Target, a MoaD/ThiS family protein from Chloroflexota: MQVNFYADLRPLAGGKTVDLNVSAPVTARQALASITRTRPALAEKIWTASGELYDHIHVFINGRQSVFLPQGMETPVQAEDTLDVFPPVGGGSER

Starting antibody Fv (chains H: and L:, each numbered sequentially; unprefixed residues are the target's): VH: EVQLQQSGPELVKPGASVKMSCKASGYDFTYSIMHWNKQSHGKSLEWIGYIFVVRDKTGYNHKFKGKATLTVDKSSSTAYMDVRTLTSEDSAVYYCGRELLGDSFYWGQGTTLTVSS VL: DVLMTQTPLSLPVSLGDQASISCRSSQTLVNINGINGLEWYLQKPGQSPKLLIYKASNRASGVPDRFSGSGSGTDFTLKISRVEAEDLGVYYCFQLFYEPYTFGGGTKLEIK

Predicted complex (target, then binder):
């Protein structure tokens, strides 16, 4: 499956897209945790000290915001699925 | 300031197609989702679909699949909706609406479509 | 499709009154983390809809604090503590959990 990172998350992820090999059922949370496990600077931007996703980090699962899915980050994902992970992006003077 | 400027009113004959536009300014169009909604005169709103601009990925209300087609031109920050095989039931005001991460949802002024024989 | 039922259809008020509008969904709109995929809009005469409340209870930017949203799951309420002339129009609830996303039928807030 592909996990895409945007804006200032891209350098921390090592590029705009990380390919994750999914051979067993996982949740979106588990997929993102797997990627950040080896990327401590990225993990620091995404997860609180208690291991929760920061409210200002937006995760899209196949083009839908996770907060508006019934299972949220616990939504099951498969090899053909795509995650898009955004840092805080405001409606103000953003580029 | 955020602006969604929709194309002008359309008067068309049954069986034709129409392509309406929604030009965005004042925000990062690429990292946004554009929704389209239909409001028939004196009635509630119906959600048509969305386009996730950065991925060029669409999702449609099943009632509009094959009827409406959503596209974007990133270079002009413009979203488009093509409505085909028009009937009088397609007469409505059509709104584009921007969803932006962590910000309020913003609507265009609407495009009035009148399908008349 | 998720049915969104608003009551009342018409709500006549005097300026300064409290107003209360109900929205009921045919399916639960709360997720495992307690987030509700429910929004409230106001459409004033001759205008496009404007977002008032997101996630059932959060006021959108620039919305006066006389507007409050409450409820969770299937039953939601929008309250206006002191109705002003600028509040008149049609109020819609909107769910964005289940495709197709669906609006309520609307509640017209109008002067007695």
């Amino acid at each position: 499956m592909q996990v895409n990172f945007y804006a200032d998350l891209r350098p921390l992820a090592g590029g705009k897209t990380v390919d994750l090999n999914v051979s067993a059922p996982v949740t979106a949370r588990q997929a993102l945790a797997s990627i950040t496990r080896t990327r401590p600077a990225l993990a620091e931007k995404i997860w609180t000290a208690s291991g929760e996703l920061y409210d200002h980090i937006h995760v899209f699962i196949n083009g839908r915001q996770s907060v508006f899915l019934p299972q949220g980050m616990e939504t099951p994902v498969q090899a053909e699925d795509t995650l898009d992970v955004f840092p805080p992006v405001g409606g103000g003077s953003e580029r | 300031e955020v602006q969604l400027q929709q194309s002008g009113p359309e008067l068309v004959k049954p069986g034709a197609s129409v392509k309406m536009s929604c030009k965005a300014s004042g925000y990062d169009f690429t990292y946004s989702i554009m929704h389209w909604n239909k409001q028939s005169h004196g009635k509630s709103l119906e959600w048509i679909g969305y386009i996730f601009v950065v991925r060029d990925k669409t999702g449609y209300n099943h009632k509009f699949k094959g009827k409406a087609t959503l596209t974007v031109d990133k270079s002009s920050s413009t979203a488009y909706m093509d409505v085909r095989t028009l009937t009088s039931e397609d007469s409505a005001v059509y709104y584009c609406g921007r969803e932006l991460l962590g910000d309020s949802f913003y609507w265009g002024q609407g495009t009035t479509l009148t399908v008349s024989s | 499709d998720v049915l969104m039922t608003q009551t009342p259809l018409s709500l006549p008020v005097s300026l300064g009154d409290q107003a209360s509008i109900s929205c009921r969904s045919s399916q639960t709109l709360v997720n495992i983390n307690g987030i509700n995929g429910l929004e409230w809009y106001l459409q004033k005469p001759g205008q496009s809809p404007k977002l008032l409340i997101y996630k059932a209870s959060n006021r959108a930017s620039g919305v006066p604090d006389r507007f409050s949203g409450s409820g969770s799951g299937t039953d939601f309420t929008l309250k206006i503590s002191r109705v002003e002339a600028e509040d008149l129009g049609v109020y819609y609830c909107f769910q964005l959990f289940y495709e197709p996303y669906t609006f309520g039928g609307g509640t017209k807030l109008e002067i007695k």

All structures and binding effects described here come from prediction rather than measurement.

## Step 1: H:R55K and H:L101F

In the H:R55K, H:L101F mutant, predicted binding was enhanced. In CDR-H2, lysine preserved arginine's salt bridge to D84. In CDR-H3, phenylalanine lay against H58, F60, F86 and V89, as leucine had. A larger, flat ring plausibly suited this aromatic patch better, although neither replacement was tried alone. This variant became the incumbent.

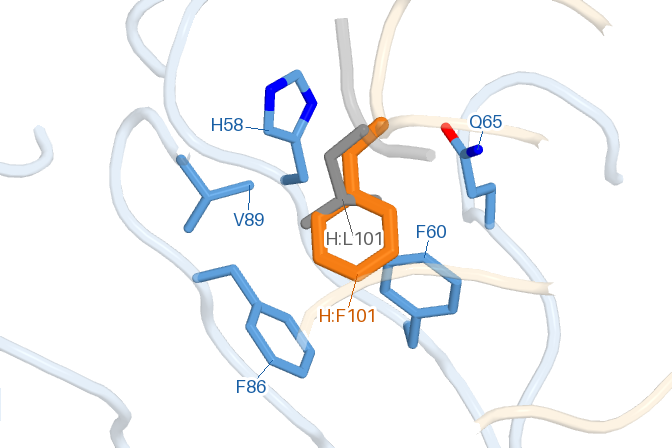
H:L101F beside H58, F60, F86 and V89, with the old side chain gray, the new one orange and target residues blue. The close-ups each come from a single predicted structure, whose polar contacts are dashed; the discussion ignores those that don't recur across predictions.

## Step 2: L:F97I and L:Y98R

According to the prediction, the L:F97I, L:Y98R variant bound far worse than the incumbent. In CDR-L3, L:F97 had covered F68, L69 and P70 and made a backbone hydrogen bond to R64, while L:Y98 rested on P70. No reliable complex emerged. Isoleucine's early branching or arginine's charge may have suited this nonpolar loop poorly.

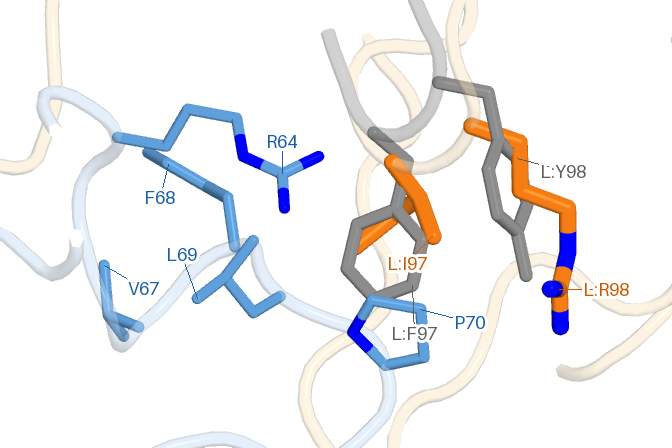
L:F97I and L:Y98R near R64, F68, L69 and P70.

## Step 3: H:L100T and L:N36W

The H:L100T, L:N36W variant was expected to bind much less tightly than the incumbent. In CDR-H3, threonine exchanged leucine's contact with G91 for a backbone hydrogen bond to Q65. In CDR-L1, asparagine had grazed F68, but tryptophan found no lasting partner. L:F97 lost its bond to R64, yet other contacts formed, leaving so large a drop unexplained.

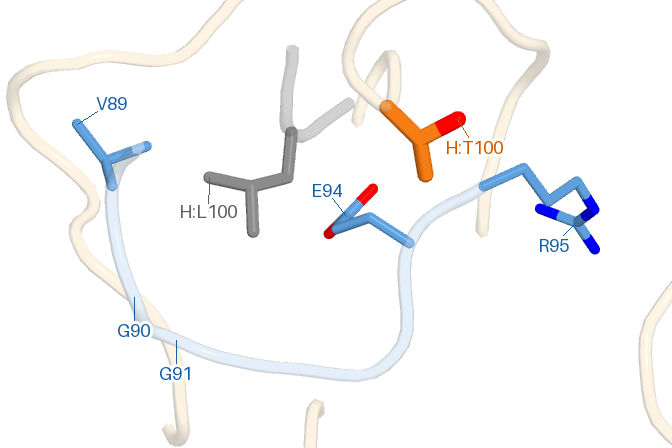
H:L100T near V89, G90 and G91.

## Step 4: L:I32L and L:Y98G

L:I32L with L:Y98G came out behind the incumbent in the prediction. In CDR-L1, leucine kept both the contact with Q71 and the backbone-to-backbone hydrogen bond with P70. Glycine gave up tyrosine's contact with P70, and the L:F97 bond to R64 disappeared. Aromatic rings stack well on proline, making the missing tyrosine the likelier cause.

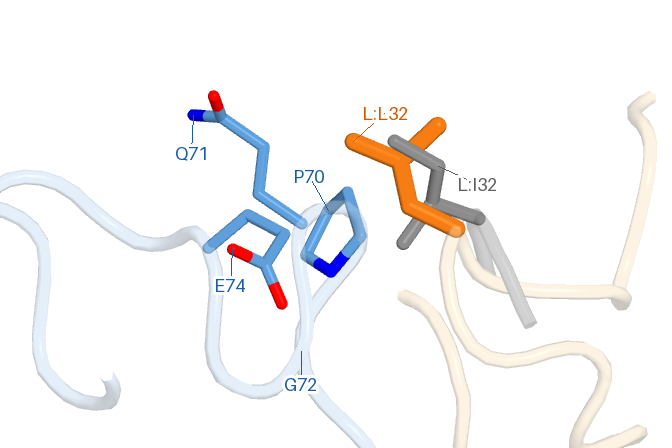
L:I32L near P70, Q71 and E74.

## Step 5: H:Y27T and H:F101K

H:Y27T and H:F101K, placed in the incumbent, shifted predicted binding very unfavorably. H:Y27, in CDR-H1, had only brushed G91, whereas H:F101 occupied the aromatic patch. The variant could not be placed with confidence, probably because burying lysine there would strip water from its charge without supplying an acidic partner.

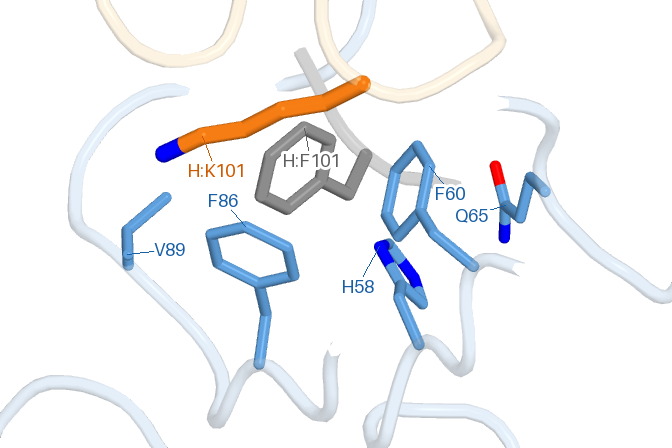
H:F101K beside H58, F60, F86 and V89.

## Step 6: L:G37E and L:Y98A

For mutant L:G37E, L:Y98A, computed binding was greatly diminished, and no dependable arrangement was found. Alanine removed the ring resting on P70, while glutamate added bulk and charge where CDR-L1 passed close to F68. Removing that ring had cost less in step 4, so the glutamate may have added to the damage.

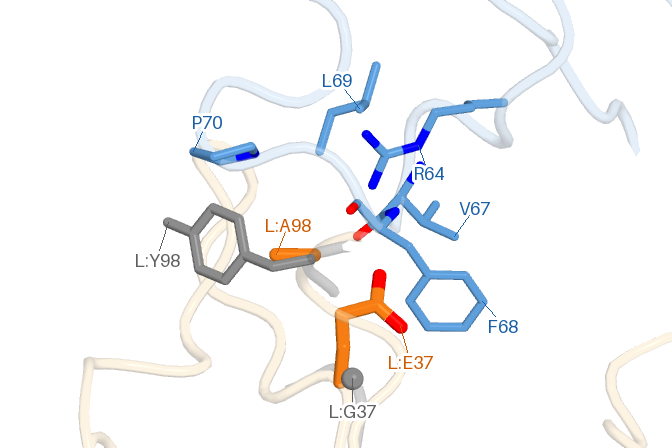
L:G37E and L:Y98A near F68 and P70, with the variant overlaid on the earlier design's pose.

## Step 7: H:K55E and L:Y101F

The prediction had the H:K55E, L:Y101F variant binding worse than the incumbent. Glutamate gained a hydrogen bond to Y6 and a salt bridge to K16, but set a negative charge beside D84, where lysine had paired. In CDR-L3, phenylalanine leaned on R64, which tyrosine had hardly reached. Repulsion from D84 plausibly outweighed these gains.

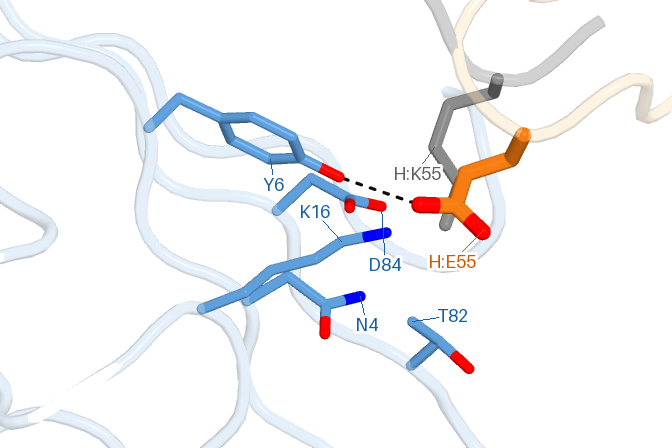
H:K55E near Y6, K16 and D84.

## Step 8: H:Y31H and L:L96Y

The H:Y31H, L:L96Y variant was predicted to bind far less tightly than the incumbent, and its placement was uncertain. H:Y31, in CDR-H1, had covered Y6, F86 and V89, and L:L96, in CDR-L3, had touched F68. The smaller, more polar histidine may have covered its patch poorly, or the new tyrosine may have crowded F68.

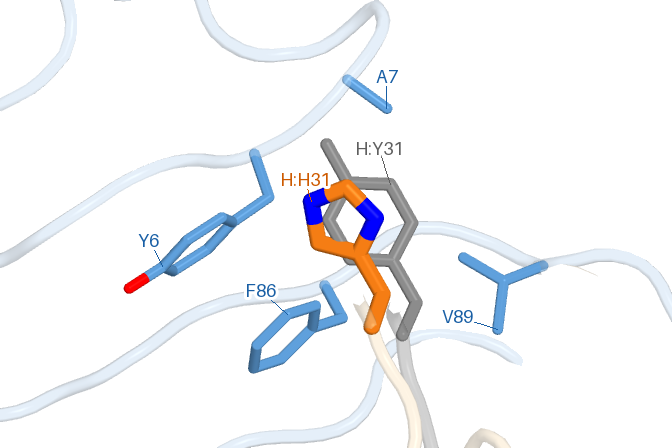
H:Y31H near Y6, F86 and V89, with the variant superimposed on the earlier design's pose.

## Step 9: L:N36R and L:F97E

L:N36R with L:F97E finished far behind the incumbent in predicted binding, without a trustworthy complex. Both put charges near F68, one replacing a marginal asparagine contact and the other a ring spanning F68, L69 and P70. This nonpolar surface probably offered too little to compensate for burying them.

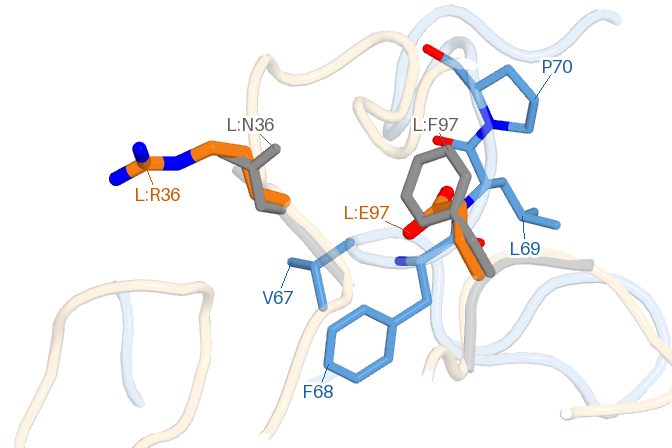
L:F97E and L:N36R near F68, L69 and P70, with the variant laid over the earlier design's pose.

## Step 10: H:G26S and H:I33M

Introducing H:G26S and H:I33M moved computed binding sharply for the worse, leaving no credible pose. Both lay in CDR-H1, where H:G26 had made no consistent target contact and H:I33 had pressed against F60. The longer methionine may have fitted badly, or losing glycine may have strained the loop; the contacts could not distinguish these possibilities.

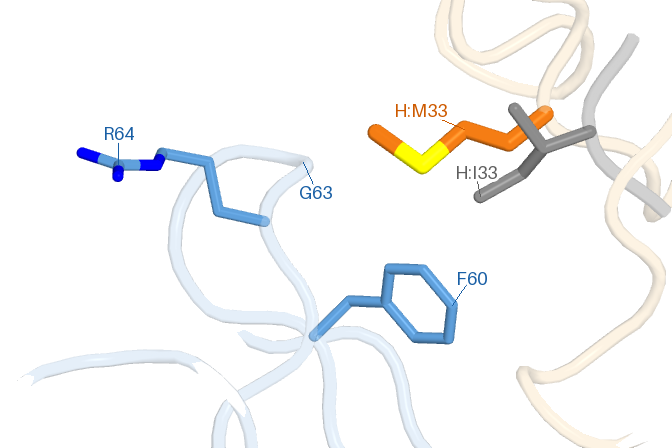
H:I33M near F60, G63 and R64.

## Step 11: H:F101N and L:N31S

In mutant H:F101N, L:N31S, predicted binding was severely weakened, and the complex could not be modelled reliably. Asparagine put a small polar group into the aromatic patch, while serine shortened a CDR-L1 side chain that had hydrogen-bonded to the V67 backbone. Together with step 5, this suggested that H:101 needed nonpolar bulk.

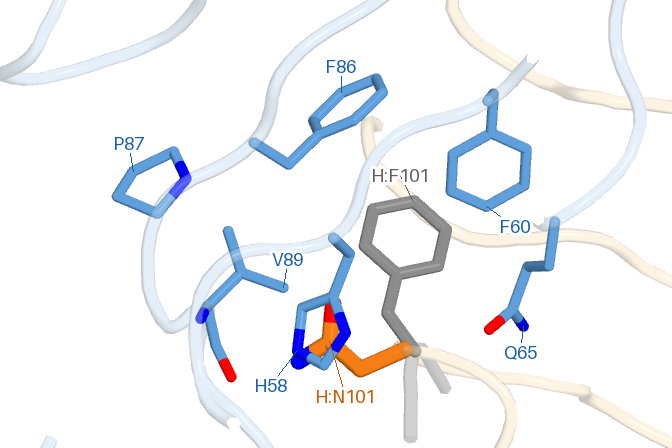
H:F101N near H58, F60, F86 and V89, with the variant overlaid on the earlier design's pose.

## Step 12: H:D28T and L:F97L

According to the prediction, the H:D28T, L:F97L variant bound better than the incumbent. Leucine retained contact with F68, L69 and P70, though the backbone bond to R64 lapsed, so an aromatic ring was apparently unnecessary. In CDR-H1, threonine lost aspartate's faint contact with G90. Elsewhere, H:Y50 met R64 and H:E99 formed a salt bridge with it. The gain could not be assigned to either replacement, and both were carried forward.

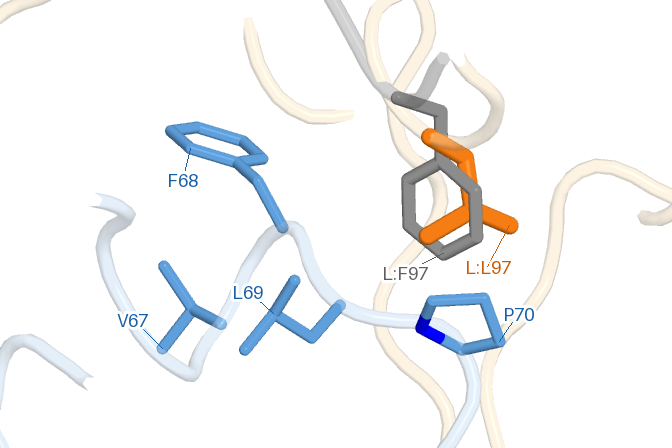
L:F97L beside V67, F68, L69 and P70.

## Step 13: H:K55S and L:N31S

The H:K55S, L:N31S variant was expected to bind less tightly than the new incumbent. H:S55 lost the salt bridge to D84. L:S31 still touched P70 but lacked asparagine's hydrogen bonds to the V67 and L69 backbone. Both serines were probably too short. Because L:N31S appeared here with a milder loss, H:F101N likely contributed to the collapse in step 11.

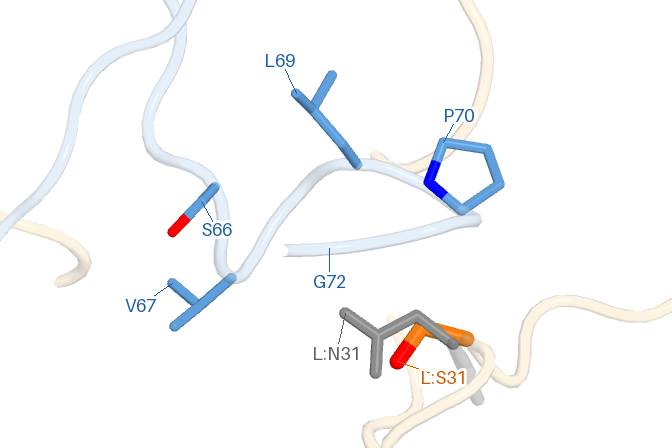
L:N31S near V67, L69 and P70.

## Step 14: H:F52W and L:N31Y

H:F52W with L:N31Y fell far behind the incumbent in the prediction, with no convincing placement. H:F52, in CDR-H2, had nestled among F60, G63, D84 and F86, where tryptophan may have been too large. Tyrosine, like serine before it, probably could not reproduce the hydrogen bonds of L:N31.

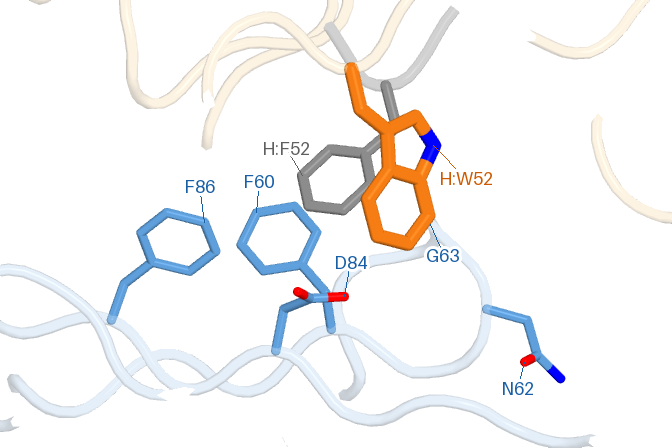
H:F52W near F60, G63, D84 and F86.

## Step 15: H:E99Q and L:E99L

H:E99Q and L:E99L, placed in the incumbent, shifted predicted binding favorably. In CDR-H3, glutamine gave up the salt bridge to R64 and the hydrogen bond to Q65, only skimming Q65 and F68. In CDR-L3, leucine lay against R64, which glutamate had scarcely touched, and H:I33 gained contact with Q65. Covering arginine's hydrocarbon stem while shedding two charges that are costly to bury may explain the gain. Both replacements were kept.

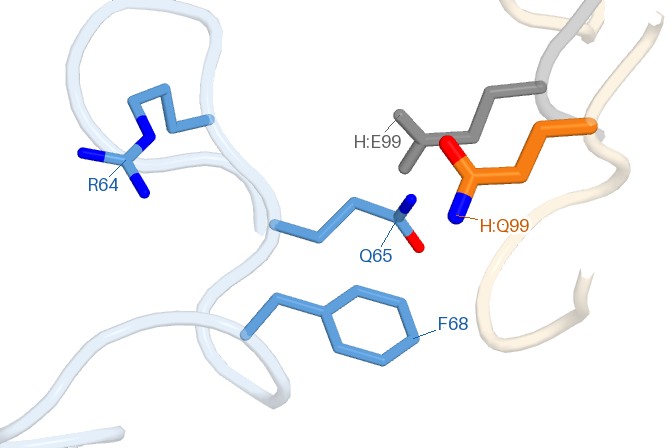
H:E99Q near R64, Q65 and F68.

## The final design

The best design carried H:D28T, H:R55K, H:E99Q, H:L101F, L:F97L and L:E99L. It was predicted to bind far better than the start, with a confidently modelled interface.

Final sequence: VH: EVQLQQSGPELVKPGASVKMSCKASGYTFTYSIMHWNKQSHGKSLEWIGYIFVVKDKTGYNHKFKGKATLTVDKSSSTAYMDVRTLTSEDSAVYYCGRQLFGDSFYWGQGTTLTVSS VL: DVLMTQTPLSLPVSLGDQASISCRSSQTLVNINGINGLEWYLQKPGQSPKLLIYKASNRASGVPDRFSGSGSGTDFTLKISRVEAEDLGVYYCFQLLYLPYTFGGGTKLEIK

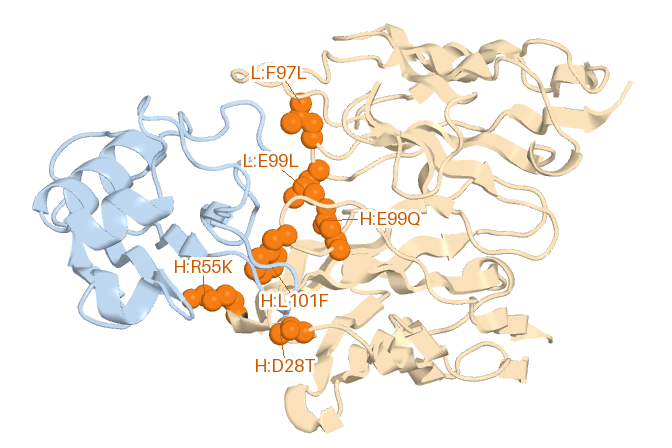
The whole final complex, with the target pale blue, the binder pale orange and side chains differing from the start as orange spheres.

Since replacements came in pairs, preferences at single positions remained inferences. On the strands bearing H58, F60 and F86, the predictions favored nonpolar cover: phenylalanine at H:101 and H:52, tyrosine at H:31 and isoleucine at H:33. Beside D84, they favored a positive charge at H:55.

Along the loop from R64 to P70, they favored leucines at L:96, L:97 and L:99, tyrosine at L:98 against P70, and neutral glutamine at H:99. Asparagine at L:31 and the backbone of L:32 supplied hydrogen bonds to the target's main chain.

The predictions argued against charged or small polar groups on either nonpolar patch, an acid facing D84, removal of the L:98 ring, and extra bulk at H:52, L:31 or L:96.